Biochemist: The target is a putative bacterial pre-16S rRNA nuclease: MVIISFDVGVKRIGVAVCDANQIIASPLKTLINNNNLDIELKKIFKEYNPEKILIGNPVNMDGSKNNSIDFIEKFVNKIKNLFPDKEIIFWDERLTSKDAEEIMIKANTSRKKRKNKIDMVAAALILRSYLNSNRLR

The starting nanobody, numbered sequentially, is: EVQLLESGGGLVQPGGSLRLSCAASGRTFSTYSMAWFRQAPGKERELVSEILRSGSTNYADSVKGRFTISRDNSKNTLYLQMNSLKPEDTAVYYCNALSLLRGPNSDYWGQGTLVTVSS

The predicted pose of the binder on its target:
């Protein structure tokens, strides 16, 4: 069964999914946090029909990034409203956005391309961390 | 962890008002984002209103201008003032507390209180 993960930001939301066997986490896309978000989420859930929704929890990592997590709280309630039958799991993977950026810098990815892809790669790192913890159980 | 208990539901005529309460027991009430959801017979549960940790509020379009969410952190109580009630507001109303702690089942739900709007 597929697991979807989200790296939720104020302006952008990184999305990643795993394969049906839950072995490989892959970046999927970056969504814009605007009036079309509901439509885009419905399209993704129709295509992948995930059993679980993993949401990155930046509280310990962000510390004082913007002094508020309102955007995460709103996103979670939107998911509960749109997909009330799906299990939501919060997963803390510290420095995932920093780690994703460092990986892309080492690969000589341009600053513009890094901004467009960093969120979906961070979502994939969160998902990979979750999948790895399950194998160690 | 927190336990939630809703009250204030009942039978009311169209155009009437009710005030729902959700008493929270347990640790720090102010660290949760709170919400009201409702589920009408034969329908999926839907978000009615939310009040975030920051105090910011949001409402479903169907209740905007008629319902008011509020919280009193000193009493560990969440409220929903429902005015100008309509038959389509008939539902079981659930209190929800969202915790962002790592792991599954990061939120808490009350058992619900029934609101019936009927002439």

Structural biologist: All structures and binding effects here are computational predictions, not experimental measurements.

Biochemist: First come binder swaps L52G, R53P, R102L and D107M. L52 lies against target D70, E73 and K74, R53 hydrogen-bonds to E73, R102 meets W91, and D107 salt-bridges K80. Does this variant gain or lose affinity?

Structural biologist: It loses much predicted affinity, with no reliable pose. Removing both a hydrophobic contact and a charge pair may explain that.

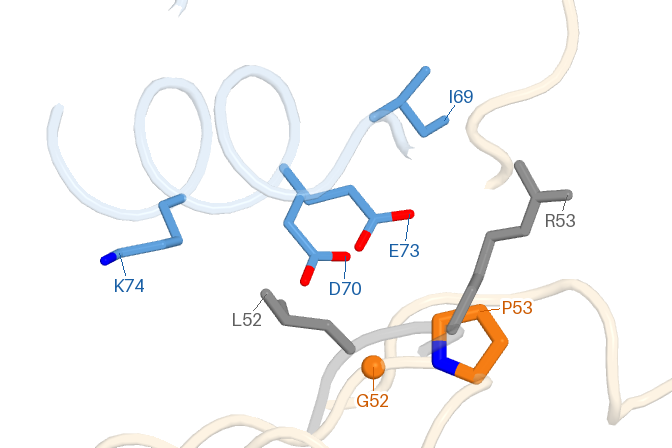
R53P and L52G overlaid on the earlier pose near target D70, E73 and K74, with old side chains gray, new ones orange and target residues blue. Each close-up shows one of several predicted models, with close polar atoms joined by dashes; the text follows the consensus of the predictions, so the two can differ.

Biochemist: Next are N96A, G103V, N105R and D107R. N96 and D107 hold target K80, G103 pairs backbones with F90, and N105 grazes I88. Does this retain less affinity than the baseline, our best design so far?

Structural biologist: Yes, far less is predicted, and placement is uncertain. Target K80 loses both polar partners and might repel the arginine at 107.

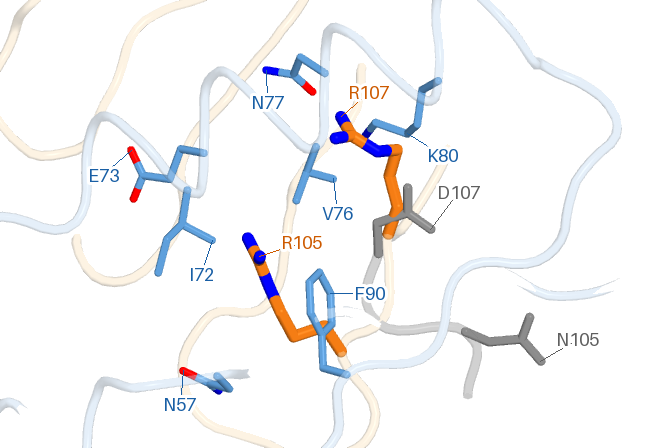
N105R and D107R overlaid on the earlier pose near target K80 and F90.

Biochemist: E50 hydrogen-bonds to target N77, S54 to D70, and L100 to N57 while touching I69, I72 and F90. Would E50D, S54T and L100F make binding worse or better?

Structural biologist: Much worse, with no convincing pose predicted. Perhaps aspartate falls short or phenylalanine crowds the hydrophobic patch.

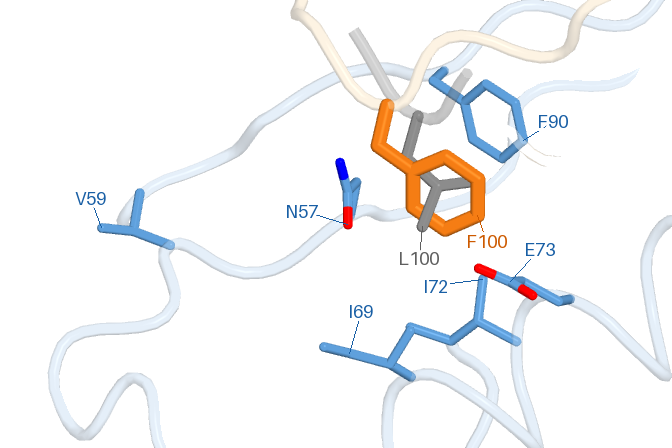
L100F near target I69, I72 and F90.

Biochemist: Do S33G, S54V, S56N and D107N improve binding? S33 contacts target E73, S54 bonds to D70, S56 brushes it, and D107 pairs with K80.

Structural biologist: No, predicted binding is far worse, with no dependable placement. Valine lacks serine's hydroxyl and asparagine lacks aspartate's charge; either could matter.

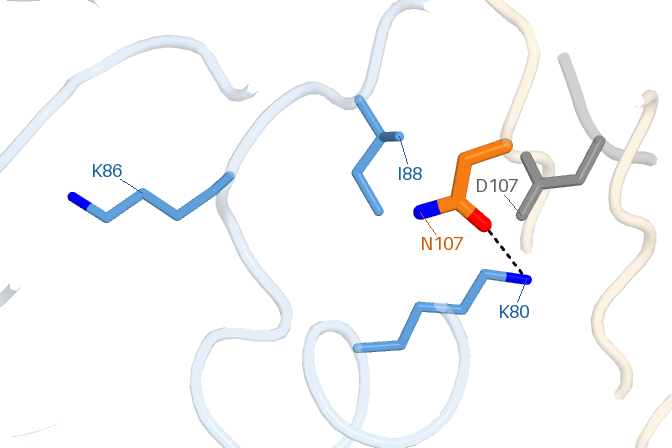
D107N near target K80.

Biochemist: What's your estimate for S99F, L101Y, S106M and D107S? S99 and L101 skim target F90, L101 also N57; S106 rests on F90, and D107 binds K80.

Structural biologist: They weaken binding greatly, by this estimate, leaving the pose unresolved. Added bulk or the missing charge could be responsible.

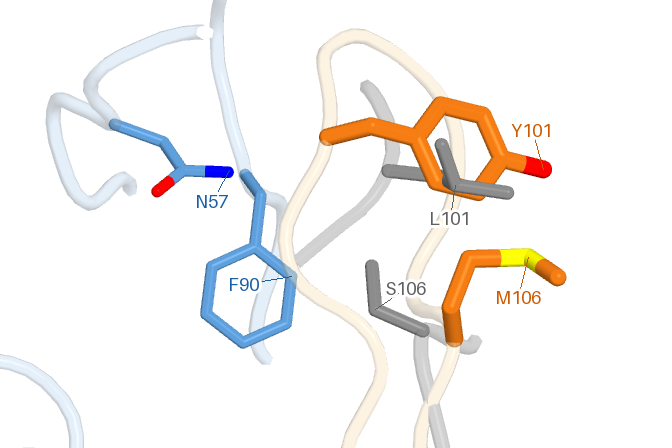
L101Y and S106M near target N57 and F90.

Biochemist: Judge A35T, L101P and G103S. A35 grazes target N77, L101 grazes N57 and F90, and G103 bonds to F90's backbone. Does binding drop?

Structural biologist: No, predicted binding climbs, making this the baseline. T35 hydrogen-bonds to target N77, P101 bonds through its backbone to N57 and touches P58, and R53 reaches D62's backbone. Together these may outweigh the bond lost at 103.

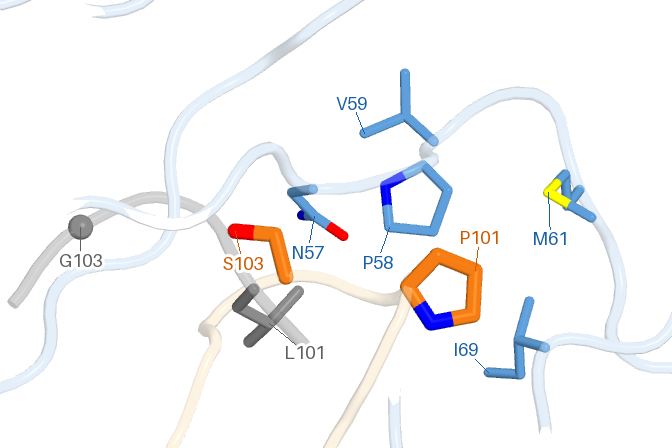
L101P and G103S near target N57 and P58, with the old binder overlaid on the new pose.

Biochemist: Do S33Q, L52I, P101E and D107E gain or lose affinity? S33 meets target E73, L52 covers D70 and K74, P101 holds N57 and P58, and D107 pairs with K80.

Structural biologist: They lose heavily in the prediction, without a trustworthy pose. Keeping the charge at 107 doesn't suffice amid these changes.

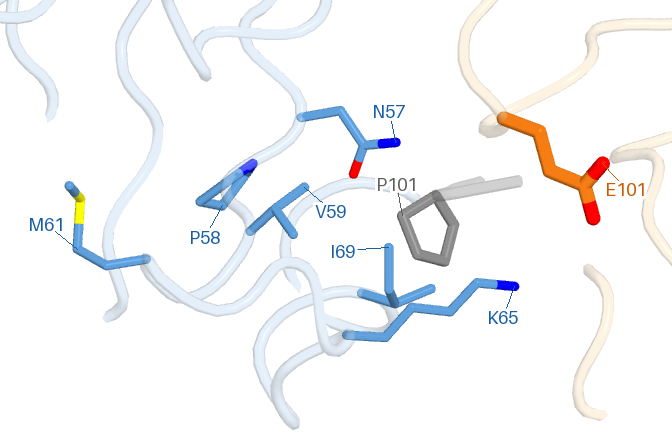
P101E near target N57 and P58.

Biochemist: Does the L52I, L100E and N105S variant retain less affinity? L52 contacts target D70 and K74, L100 contacts F90, and N105 has no stable partner.

Structural biologist: Yes, far less is expected, and the pose is undetermined. Glutamate probably suits the hydrophobic surface around target F90 poorly.

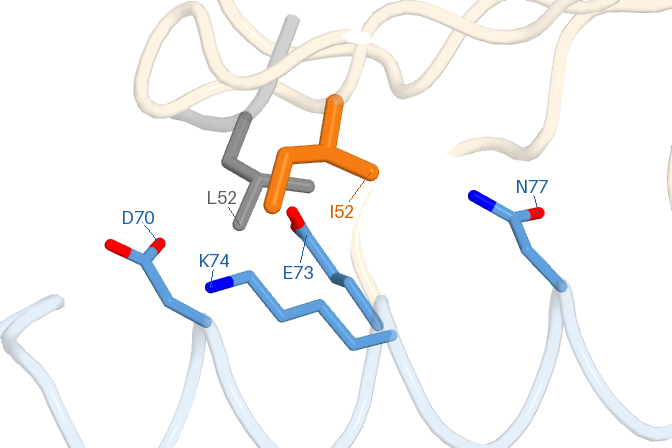
L52I near target D70 and K74.

Biochemist: Would R53S, S56I, N58D and P101G be worse or better? R53 bonds to target D62, S56 brushes D70, N58 is free, and P101 holds N57 and P58.

Structural biologist: Better, as modelled, so all four carry forward. D58 and E50 both salt-bridge target K74, S53 hydrogen-bonds to E73, G101 keeps the N57 bond, and I56 still only brushes D70. Complementing the lysine's charge plausibly helps.

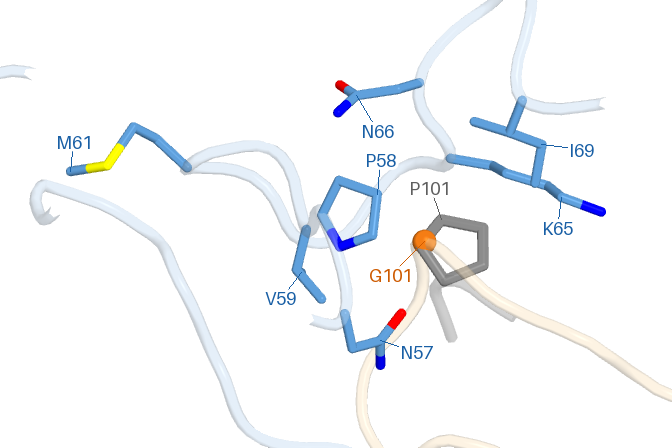
P101G near target N57 and P58.

Biochemist: Do T35F, L98R and G101D improve binding? T35 bonds to target N77, L98 nestles against E73, V76 and F90, and G101 bonds to N57.

Structural biologist: No, computed binding is far worse, with no credible pose. Burying arginine against valine and phenylalanine could be costly.

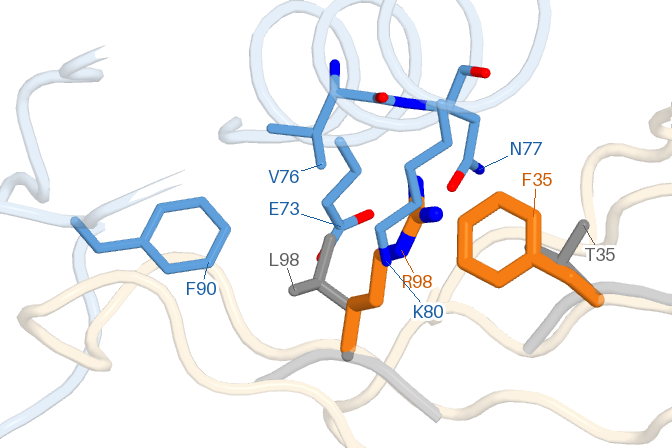
L98R and T35F overlaid on the earlier pose near target V76, N77 and F90.

Biochemist: Your estimate for L52F, S53I, L100R and G101S? L52 covers target D70 and K74, S53 bonds to E73, L100 touches I72 and F90, and G101 bonds to N57.

Structural biologist: They weaken binding sharply, by this estimate. F52 adds contact with target E73 and R100 bonds to N57, but positions 53 and 101 lose their hydrogen bonds. The unedited D107 also loses its K80 salt bridge, a possible cause.

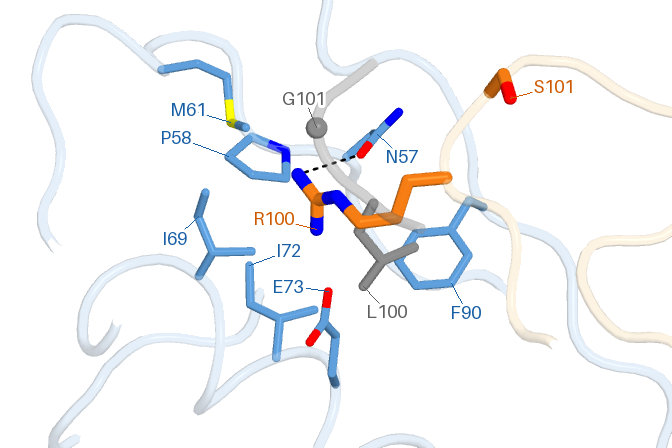
L100R and G101S near target N57, I69 and F90.

Biochemist: Judge T35I, S53R and G101Y, where the old residues hydrogen-bond to target N77, E73 and N57, respectively. Does binding drop?

Structural biologist: Yes, predicted binding drops steeply and the pose shifts. R53 salt-bridges target E73 and bonds to the D62 and K65 backbones, but I35 and Y101 make no hydrogen bonds. Their bulk may displace the binder.

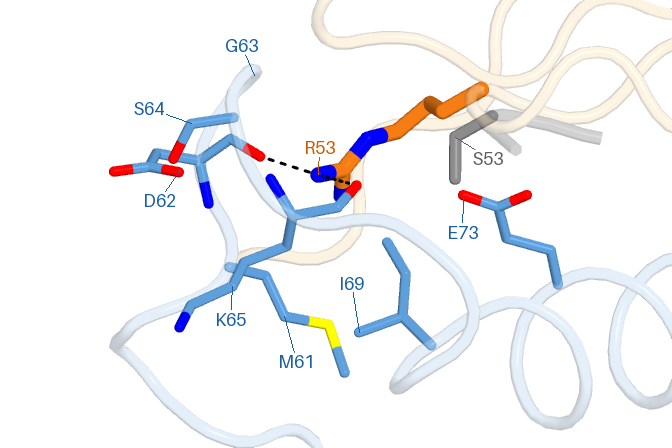
S53R near target D62, K65 and E73.

Biochemist: Do L52G, L100I and P104T gain or lose affinity? L52 lies on target D70 and K74, L100 on I72 and F90, and P104 on nothing consistently.

Structural biologist: They lose predicted affinity. G52 only grazes target E73, I100 trades I72 for P58 and E73, and T104 meets I89. These contacts apparently don't replace the leucines' fit.

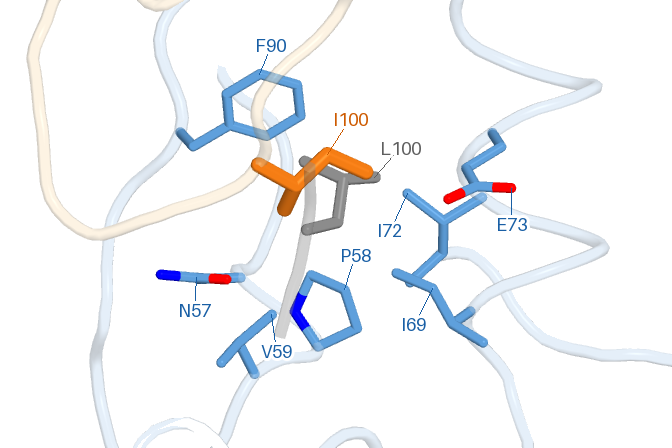
L100I near target P58, I72, E73 and F90.

Biochemist: Do S53R, R102A, N105V and D107Y retain less affinity? S53 bonds to target E73, R102 skims N57 and V59, N105 is free, and D107 pairs with K80.

Structural biologist: Yes, much less is predicted, in a shifted pose. R53 salt-bridges target E73, V105 pairs backbones with I88, and Y107 leans on K80 and bonds to P84. Losing the K80 charge pair and T35's bond to N77 may outweigh those additions.

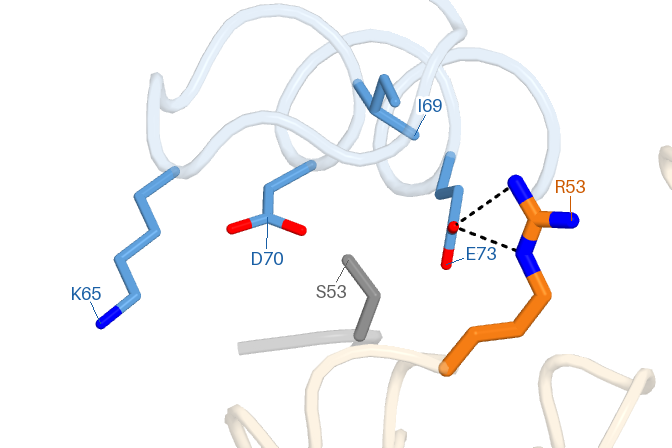
S53R near target E73.

Biochemist: Would S53H, L98I and G101L be worse or better? S53 bonds to target E73, L98 touches E73, V76 and F90, and G101 bonds to N57.

Structural biologist: Neither, by prediction, so the baseline stays. H53 keeps the bonds to target E73, I98 retains V76 and F90, and L101 meets I69 while L100 and N105 bond to N57. The main interactions seem preserved.

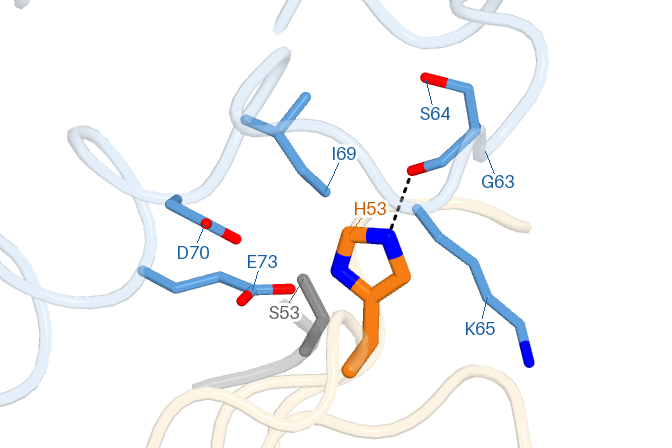
S53H near target I69 and E73.

Biochemist: Do S33Y, D58Q, R102L and N105V improve binding? S33 touches target E73, D58 salt-bridges K74, R102 skims N57 and V59, and N105 is free.

Structural biologist: No, predicted binding is far worse. Y33 stays on target E73, L102 bonds to N57, and V105 meets F90. However, both salt bridges to K74 disappear, a likely cost.

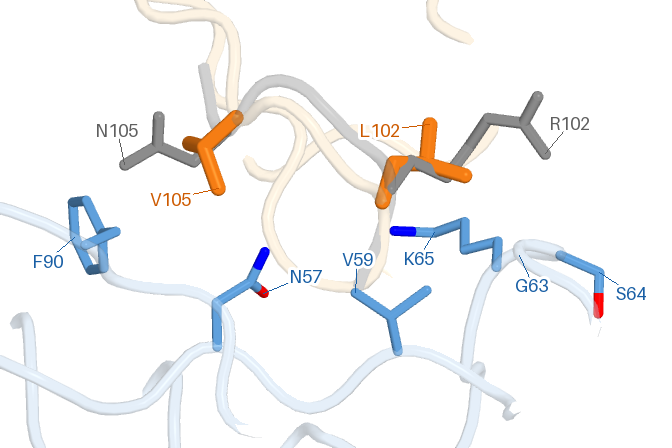
R102L and N105V near target N57, K65 and F90.

Biochemist: Your estimate for T31I, T35A, S53R and S99L? T31 hydrogen-bonds to target K65, T35 to N77 and S53 to E73; S99 lacks a partner.

Structural biologist: They strengthen binding, by this estimate, and become the baseline. All three bonds vanish, I31 and L99 have no lasting contacts, R102's backbone gains target N57, and E44 approaches the like-charged D85. These contacts don't explain the gain.

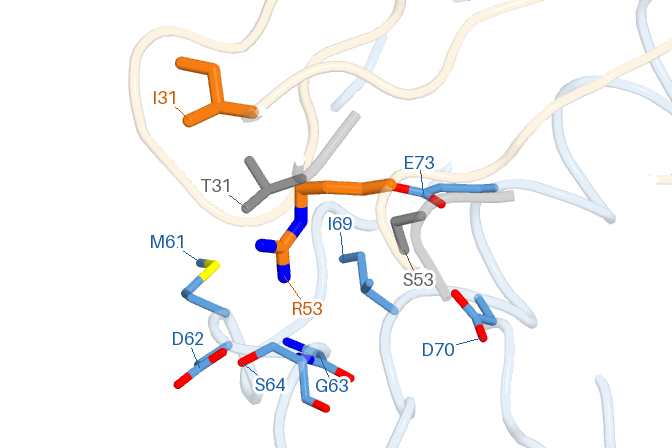
S53R and T31I near target D62, G63, I69 and E73.

Biochemist: Judge I56K, D58N and G101L. I56 brushes target D70, D58 pairs with K74, and G101 bonds to N57. Does binding drop?

Structural biologist: Yes, predicted binding drops. L101 trades its bond for contact with target M61 and I69. K56 sits near K74, which loses both salt bridges, so poorer charge matching is a plausible cause.

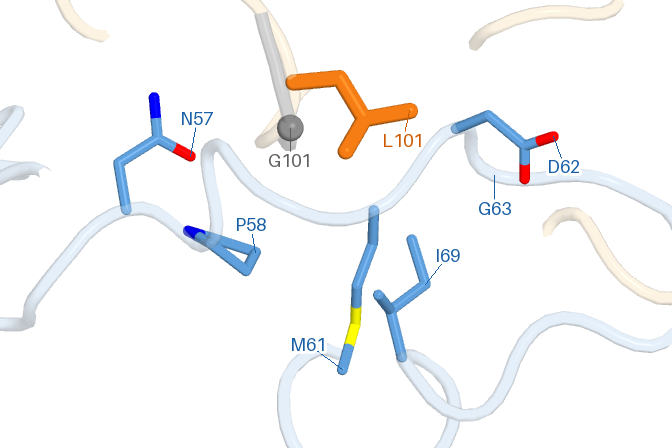
G101L near target N57, M61 and I69.

Biochemist: Which design is best overall?

Structural biologist: The baseline carrying T31I, S56I, N58D, S99L, L101G and G103S. It has a confident modelled interface and far better predicted binding than the start: EVQLLESGGGLVQPGGSLRLSCAASGRTFSIYSMAWFRQAPGKERELVSEILRSGITDYADSVKGRFTISRDNSKNTLYLQMNSLKPEDTAVYYCNALLLGRSPNSDYWGQGTLVTVSS

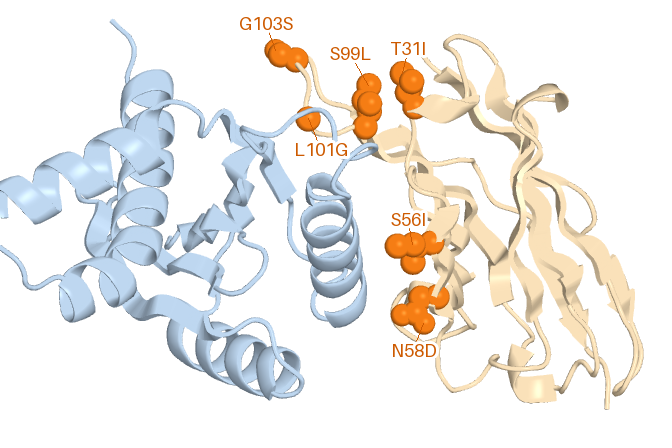
The final complex, with the target pale blue, the binder pale orange and changed side chains as orange spheres.

Biochemist: What does this target want from a binder?

Structural biologist: The predictions favor acids facing its helical lysines: binder E50 and D58 in CDR2 for target K74, and D107 in CDR3 for K80, supported by N96 and framework F37 and W109. They favor leucine at binder 52 against target D70 and K74, and aliphatic residues at 98 and 100 against V76, I72 and F90. Leucine serves both positions, though isoleucine appears tolerated at 98. Hydrogen bonds complete the interface, from binder S54 to target D70, E50 to N77, L47's backbone to N81, and the backbones of G101 and R102 to N57.

They disfavor removing those acids, placing positive charge beside the lysines, putting charges at binder 98 or 100, and adding bulk at 35. Every variant changes several residues, so these preferences remain inferences: S53R appears in both improved and much poorer predictions.